# A Helical Minibinder Against a Bacterial Cyclic Nucleotide-Binding Protein

The target, a bacterial cyclic nucleotide-binding protein: MALDDDIALLARVPLFASLGGEPVRLLAFSAETRFLRAGDVLFKEGQAADCGYVIGEGRISLTNDGGLTDHLAGPGSLIGEMALIIETLRPATATARDPVTVLRIPRALFRRVLTEFPDAAQRVHEDFREKMRATTADLLRVGRLFERG

The starting binder, 92 residues long: MEKKKKLSKSIREFIKELLEYLEEDDGNYEAVIRSIERFIKRLRREIREEKDEEERRKKREFLRLAERLLDMYKFELKEPEFALKGMRRKER

Backbone model:
Amino acid sequence: MALDDDIALLARVPLFASLGGEPVRLLAFSAETRFLRAGDVLFKEGQAADCGYVIGEGRISLTNDGGLTDHLAGPGSLIGEMALIIETLRPATATARDPVTVLRIPRALFRRVLTEFPDAAQRVHEDFREKMRATTADLLRVGRLFERG
Amino acid sequence: MEKKKKLSKSIREFIKELLEYLEEDDGNYEAVIRSIERFIKRLRREIREEKDEEERRKKREFLRLAERLLDMYKFELKEPEFALKGMRRKER
């Protein structure tokens, strides 16, 4: 897989596309490729997260203990977007459903890229604040399940 | 009829506080963090005491969201370099 293929893959991810060409090239150059066989576990629910993954080939199933999260992610998907920005735990177990190729992007790398590109950092921070508002809206929606007797 | 007593009122008041903090541009995230932490502590107790499986699942979903939001606010408080770069362009 050539660097150009990795750049094209990352450019399909909305978060990375919004950064601009130079940030994407730096991420692609520094990211690590990993291969998984069907059934391999990429990470488990509750583990400390220090990176995100972009799926190049194959599909990954995301499941949690309550069974309420059952999501199948395919090529071009970013898994662990929150972990690129903040210290957090994996909210689900990621299991390969078929042979998978992923690009691993450490949080330290992502933060270094944002340090070098202030406009990109501003956009990521604005997106982060929107996610905070969205999470609050989700709390309100779920909270309404408790309002009636 | 079953009543969703203290927890229902607590959840509504908690959400009102969060929405007010998000509207303010003063960065008083310590107050928000403490509010979320107190609420999480109450909610965890309620989950341990909840016998109805469906109600326990709803409470755990709410807990997961509150914990995610707590992590986000802690980041905003502890990472001023990242926030400062974002705030340089607060007017257009």

The site is largely helical. One target helix runs through His125, Phe128, Met132, Thr135, Leu139, Val142 and Phe146, and a neighboring patch offers Met82, Ile85, Ile86 and Leu114. The binder meets these with its first and third helices. Every structure and outcome here comes from computation, not measurement. Each trial mutates the best design so far, the template.

## Around the target's Phe146

Consider lysine 59 to alanine, in the binder's third helix. Does it raise, lower or preserve predicted binding? It raises it. Alanine still touches the target's Phe146, and binder Met72 gains contact with the target's Thr135. A small, helix-friendly residue may suit this aromatic neighbor better than a long, charged one. Ala59 enters the template.

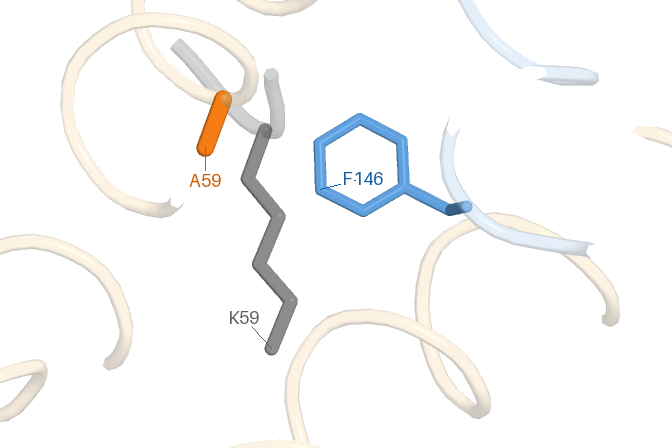
Lysine 59 to alanine beside the target's Phe146, with the old side chain gray, the new one orange and target residues blue. Here and below, any dashes link polar atoms that lie close in one sampled model; the description keeps to bonds found in a majority of the models.

Is a variant with lysine 58 to leucine, methionine 87 to leucine and lysine 90 to phenylalanine predicted to bind better? No, worse. Leu58 keeps lysine's hold on the target's Leu145 and Phe146, Leu87 reaches its Gln122, and position 90 stays off the interface. Binder Met72 loses the target's Thr135, but the contacts point to no clear culprit.

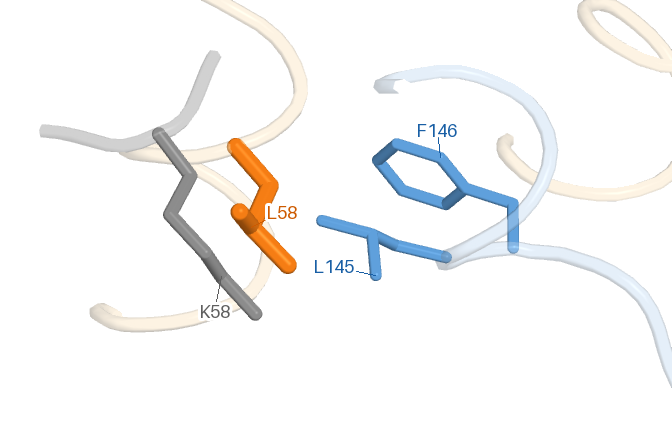
Lysine 58 to leucine, with the target's Leu145 and Phe146.

## The middle of the third helix

Is methionine 72 to leucine, alone, harmful or helpful to the modelled complex? Harmful. Methionine touches the target's Met82, Phe128, Lys131, Met132 and Thr135. Leucine gives up Met82 and Thr135, and the binder settles differently. The shorter, branched side chain may fit less easily in this setting.

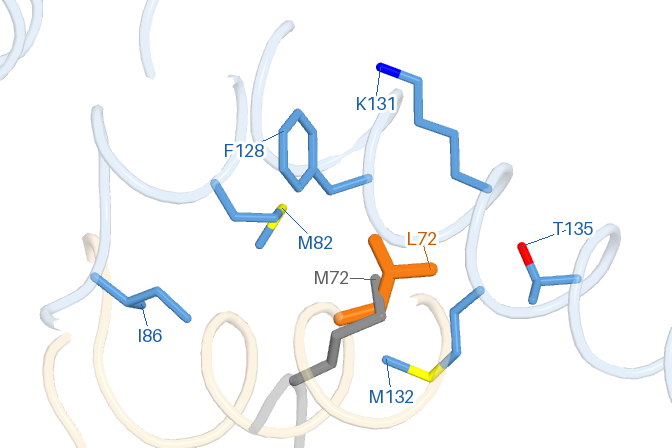
Methionine 72 to leucine among the target's Met82, Phe128, Lys131, Met132 and Thr135.

Would methionine 72 to leucine be a gain or a loss alongside glutamate 79 to methionine and lysine 90 to phenylalanine? A predicted gain. Position 79 trades a salt bridge with the target's Arg111 for contact with its Leu114, Ala121 and His125. The binder repositions, and Leu72 now retains the target's Thr135. Since Leu72 alone hurts and Phe90 makes no lasting contact, nonpolar packing by Met79 is a plausible cause, though it is not isolated. All three mutations carry forward.

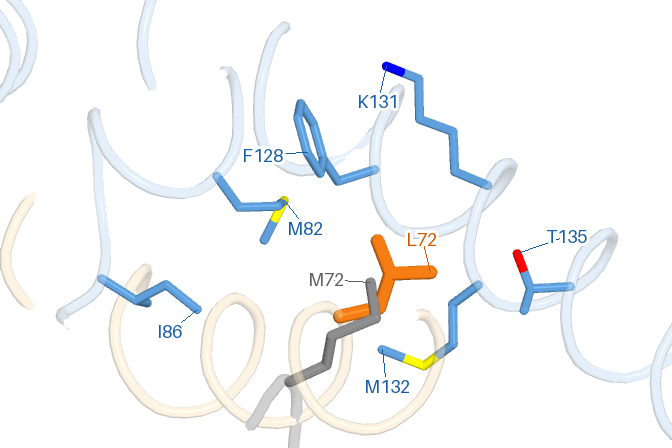
Methionine 72 to leucine, with the target's Met82, Ile86, Phe128, Lys131, Met132 and Thr135.

## Along the target's long helix

Take lysine 58 to leucine by itself. Does predicted binding rise, fall or hold? It holds. Leucine keeps the target's Phe146 but loses Leu145. Lysine's hydrocarbon stem apparently serves just as well, and it stays.

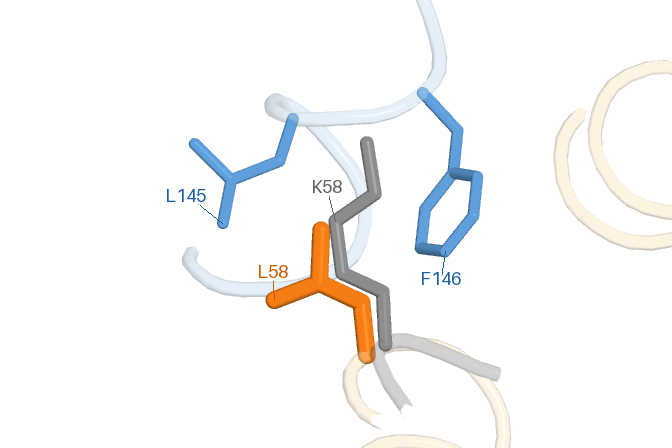
Lysine 58 to leucine near the target's Leu145 and Phe146.

Do leucine 22 to serine, phenylalanine 62 to isoleucine and glutamate 76 to lysine give a better predicted binder? No, a far worse one. Ser22 loses a faint contact with the target's Thr136, and Ile62 keeps Leu139 and Val142 but no longer covers Gly143. Lys76 forfeits glutamate's hydrogen bond to the target's His125 and salt bridge with Arg129. Reversing a charge beside arginine is probably costly, though the other mutations may share the blame.

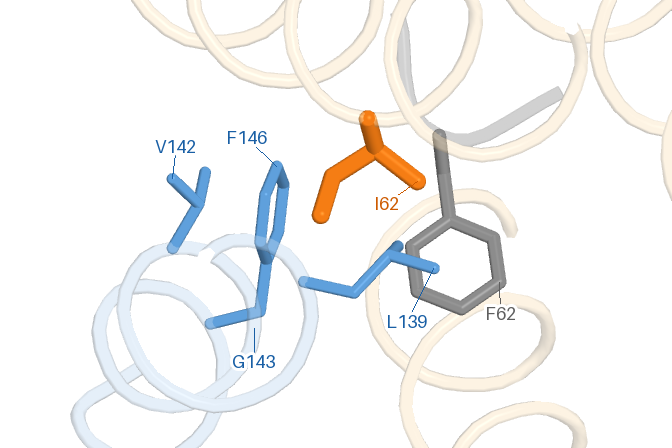
Phenylalanine 62 to isoleucine, with the target's Leu139, Val142, Gly143 and Phe146.

Are lysine 5 to tyrosine, phenylalanine 14 to serine and tyrosine 73 to valine harmful or helpful together? Very harmful, the prediction says. Position 5 sheds a like-charge encounter with the target's Arg148, but Ser14 abandons its Leu139 and Val73 only grazes its Met132. The first helix also loses contacts with the target's Gly143 and Phe146. Removing two aromatic rings may weaken both the interface and the binder's own packing.

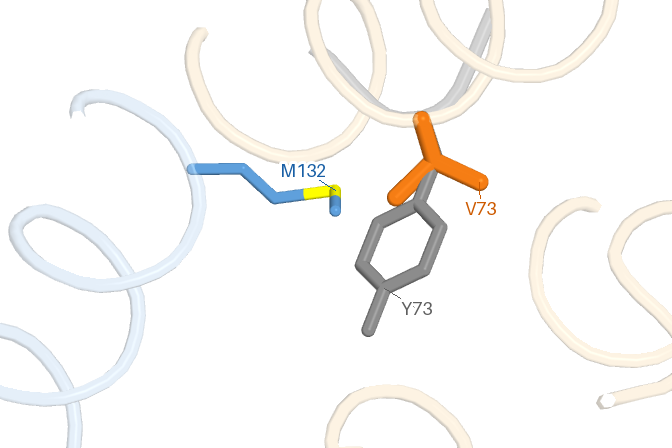
Tyrosine 73 to valine beside the target's Met132.

Would tyrosine 29 to glutamate, arginine 60 to leucine and leucine 72 to isoleucine be a gain or a loss? A predicted loss. Glu29, in the second helix, merely brushes the target's Arg129, Leu60 lets go of its Leu68, and Ile72 loses its Phe128. Isoleucine branches close to the backbone and may fit this helical position poorly, but that effect cannot be separated from the others.

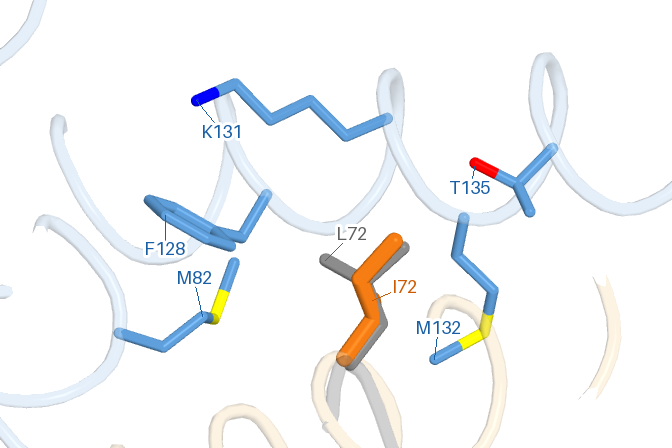
Leucine 72 to isoleucine among the target's Met82, Phe128, Lys131, Met132 and Thr135.

Consider leucine 65 to arginine, arginine 68 to tyrosine and leucine 69 to tyrosine. What happens to predicted binding? It is preserved. Arg65 forms a salt bridge with the target's Asp138 but sits near its positive Arg141. Tyr68 stays against the target's Thr135, while Tyr69 adds Leu139 and a hydrogen bond to Thr136. Contacts lost at binder positions 14, 58 and 59 may offset these additions. The template stands.

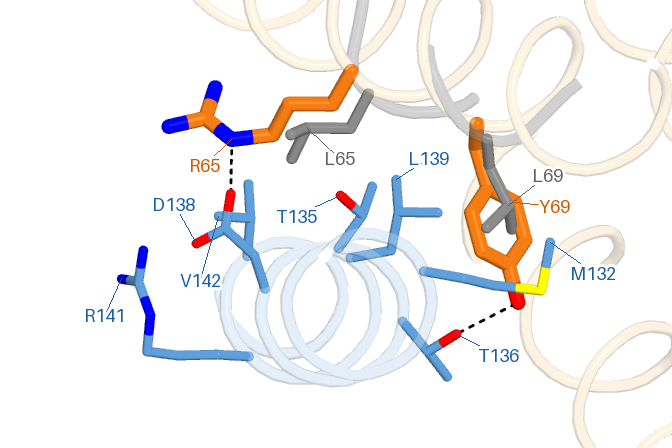
Leucine 65 to arginine and leucine 69 to tyrosine, with the target's Thr135, Thr136, Asp138, Leu139 and Arg141.

## The patch around the target's Ile85

Is the variant with arginine 57 to lysine, phenylalanine 75 to valine and methionine 87 to leucine predicted to be the better binder? Yes. Valine keeps the target's Ile85 and Phe128, gives up Met82 and Val124, and adds Ile86. Binder Met79 takes over Val124, while binder Arg68 reaches Met82 and forms a salt bridge with the target's Glu81. Lys57 just skims the target's Leu68, and Leu87 stays off the interface. A smaller residue at 75 may let its neighbors settle in, though it is not tested alone. All three join the template.

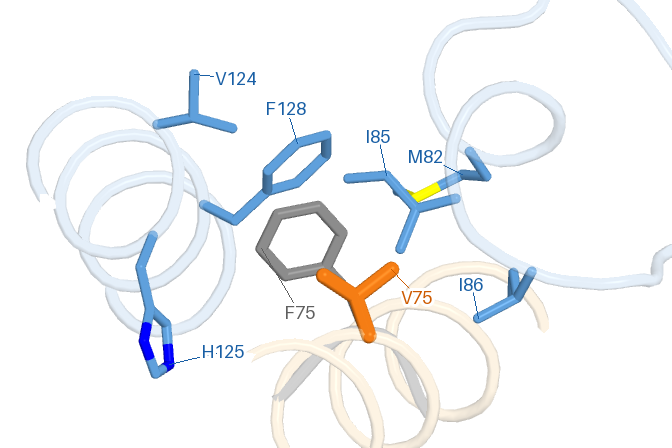
Phenylalanine 75 to valine, with the target's Met82, Ile85, Ile86, Val124 and Phe128.

## The two ends of the interface

Do arginine 12 to lysine, glutamate 55 to phenylalanine and arginine 89 to lysine help or harm? Neither; the prediction is roughly neutral. Lys12 loses arginine's hydrogen bond to the backbone of the target's Phe146, while Phe55 rests against that residue, perhaps compensating. Lys89 drops only faint contacts with the target's Thr115 and Glu116. None is kept.

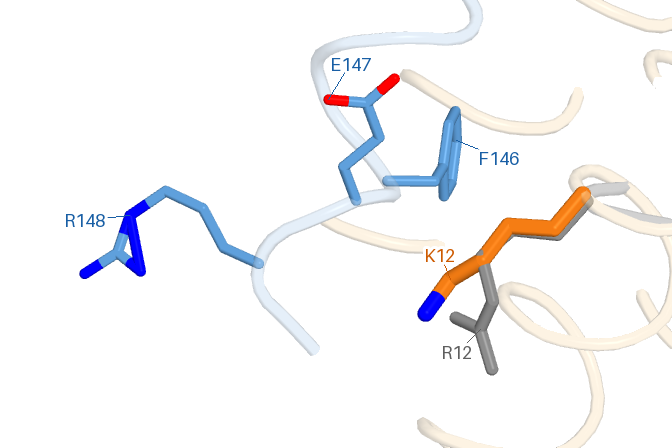
Arginine 12 to lysine near the target's Phe146, Glu147 and Arg148.

Would lysine 58 to leucine be a gain or a loss on this template? Neither one, as modelled. Leucine adds the target's Val142 to Leu145 and Phe146, yet the extra contact brings no clear benefit, so lysine remains.

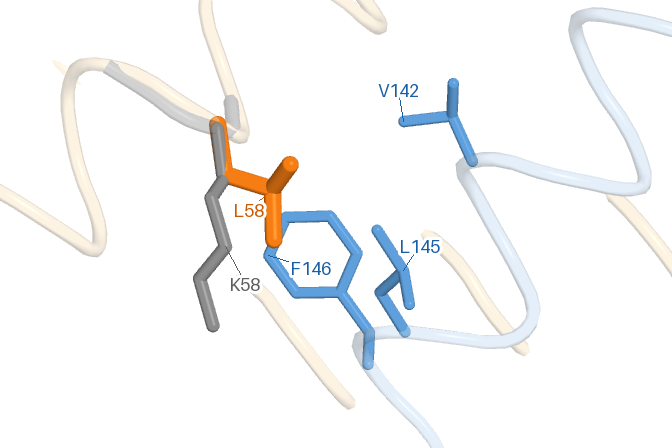
Lysine 58 to leucine, with the target's Val142, Leu145 and Phe146.

Now combine lysine 58 to leucine with lysine 5 to glutamate and phenylalanine 82 to methionine. Does predicted binding move? Hardly. Position 5 stays away from the target, and Leu58 matches lysine's contacts. Binder Met82 keeps the target's Arg111 and Leu114 and adds Ile85, suggesting that a flexible nonpolar chain can replace the ring. The template is unchanged.

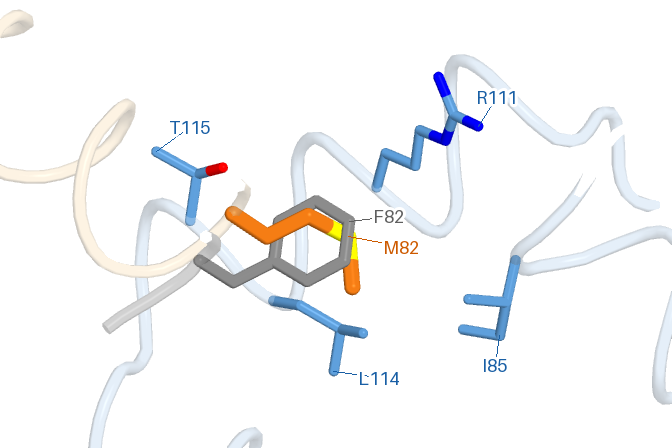
Phenylalanine 82 to methionine, with the target's Ile85, Arg111, Leu114 and Thr115.

## Around the target's Thr135

Is a design with isoleucine 11 to leucine, leucine 72 to lysine and lysine 85 to arginine expected to bind better? No, far worse. Leu11 still meets the target's Phe146, and Arg85 loosens contact with its Thr115. Lys72 keeps leucine's neighbors and even hydrogen-bonds to the target's Thr135, but brings a positive charge among its Met82, Met132 and Lys131. Binder Arg68 also loses its salt bridge. Burying that new charge is the likeliest cost.

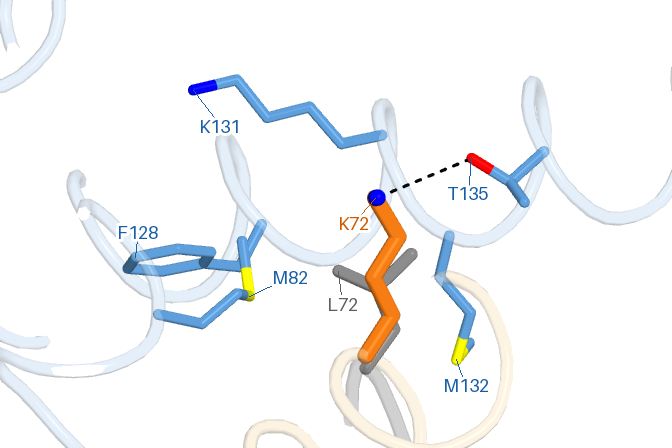
Leucine 72 to lysine among the target's Met82, Lys131, Met132 and Thr135.

Are serine 8 to tyrosine, leucine 65 to phenylalanine and arginine 68 to methionine harmful or helpful? They are predicted to be about neutral. Tyr8 lies against the target's Phe146 and Gly149, and Phe65 retains its Asp138, Leu139 and Val142. Met68 still touches the target's Thr135 but loses the hydrogen bond to it, the Met82 contact and the Glu81 salt bridge. Gains and losses may cancel, and the template stays.

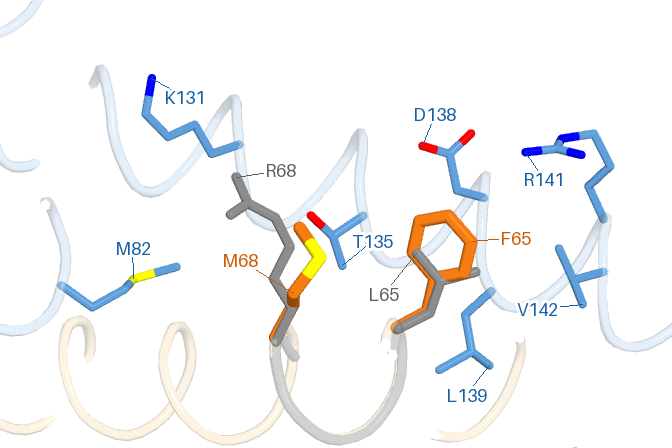
Leucine 65 to phenylalanine and arginine 68 to methionine, with the target's Met82, Thr135, Asp138, Leu139 and Val142.

## The whole interface

The best design comes from the tenth trial and carries Lys57, Ala59, Leu72, Val75, Met79, Leu87 and Phe90. It is predicted to bind far better than the start, with a confidently modelled interface.

Its sequence: MEKKKKLSKSIREFIKELLEYLEEDDGNYEAVIRSIERFIKRLRREIREEKDEEERKKAREFLRLAERLLDLYKVELKMPEFALKGLRRFER

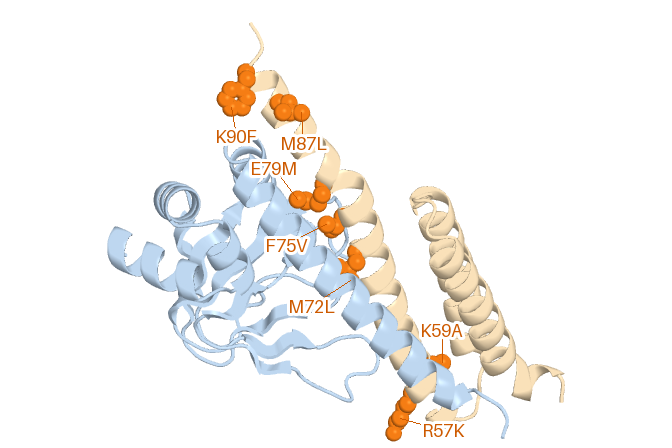
The final complex, with the target pale blue, the binder pale orange and side chains that differ from the start as orange spheres.

The predictions favor a mostly nonpolar stripe along the binder's third helix: small Ala59 against the target's Phe146, aromatic Phe62 over Leu139 to Gly143, and Leu72 and Tyr73 at Met132. Compact Val75 and flexible Met79 cover the patch around the target's Ile85, with Leu72 favored only in combination with other mutations. Binder Phe14 supports the stripe from the first helix, and acidic Glu76 complements the target's His125 and Arg129.

Binder positions 58, 65, 68 and 82 appear more tolerant, and extra contacts there need not improve predicted binding. The predictions argue against positive charge at 72 or 76 and against shrinking the rings at 14, 62 and 73, although each of these warnings comes from mutations tried in groups.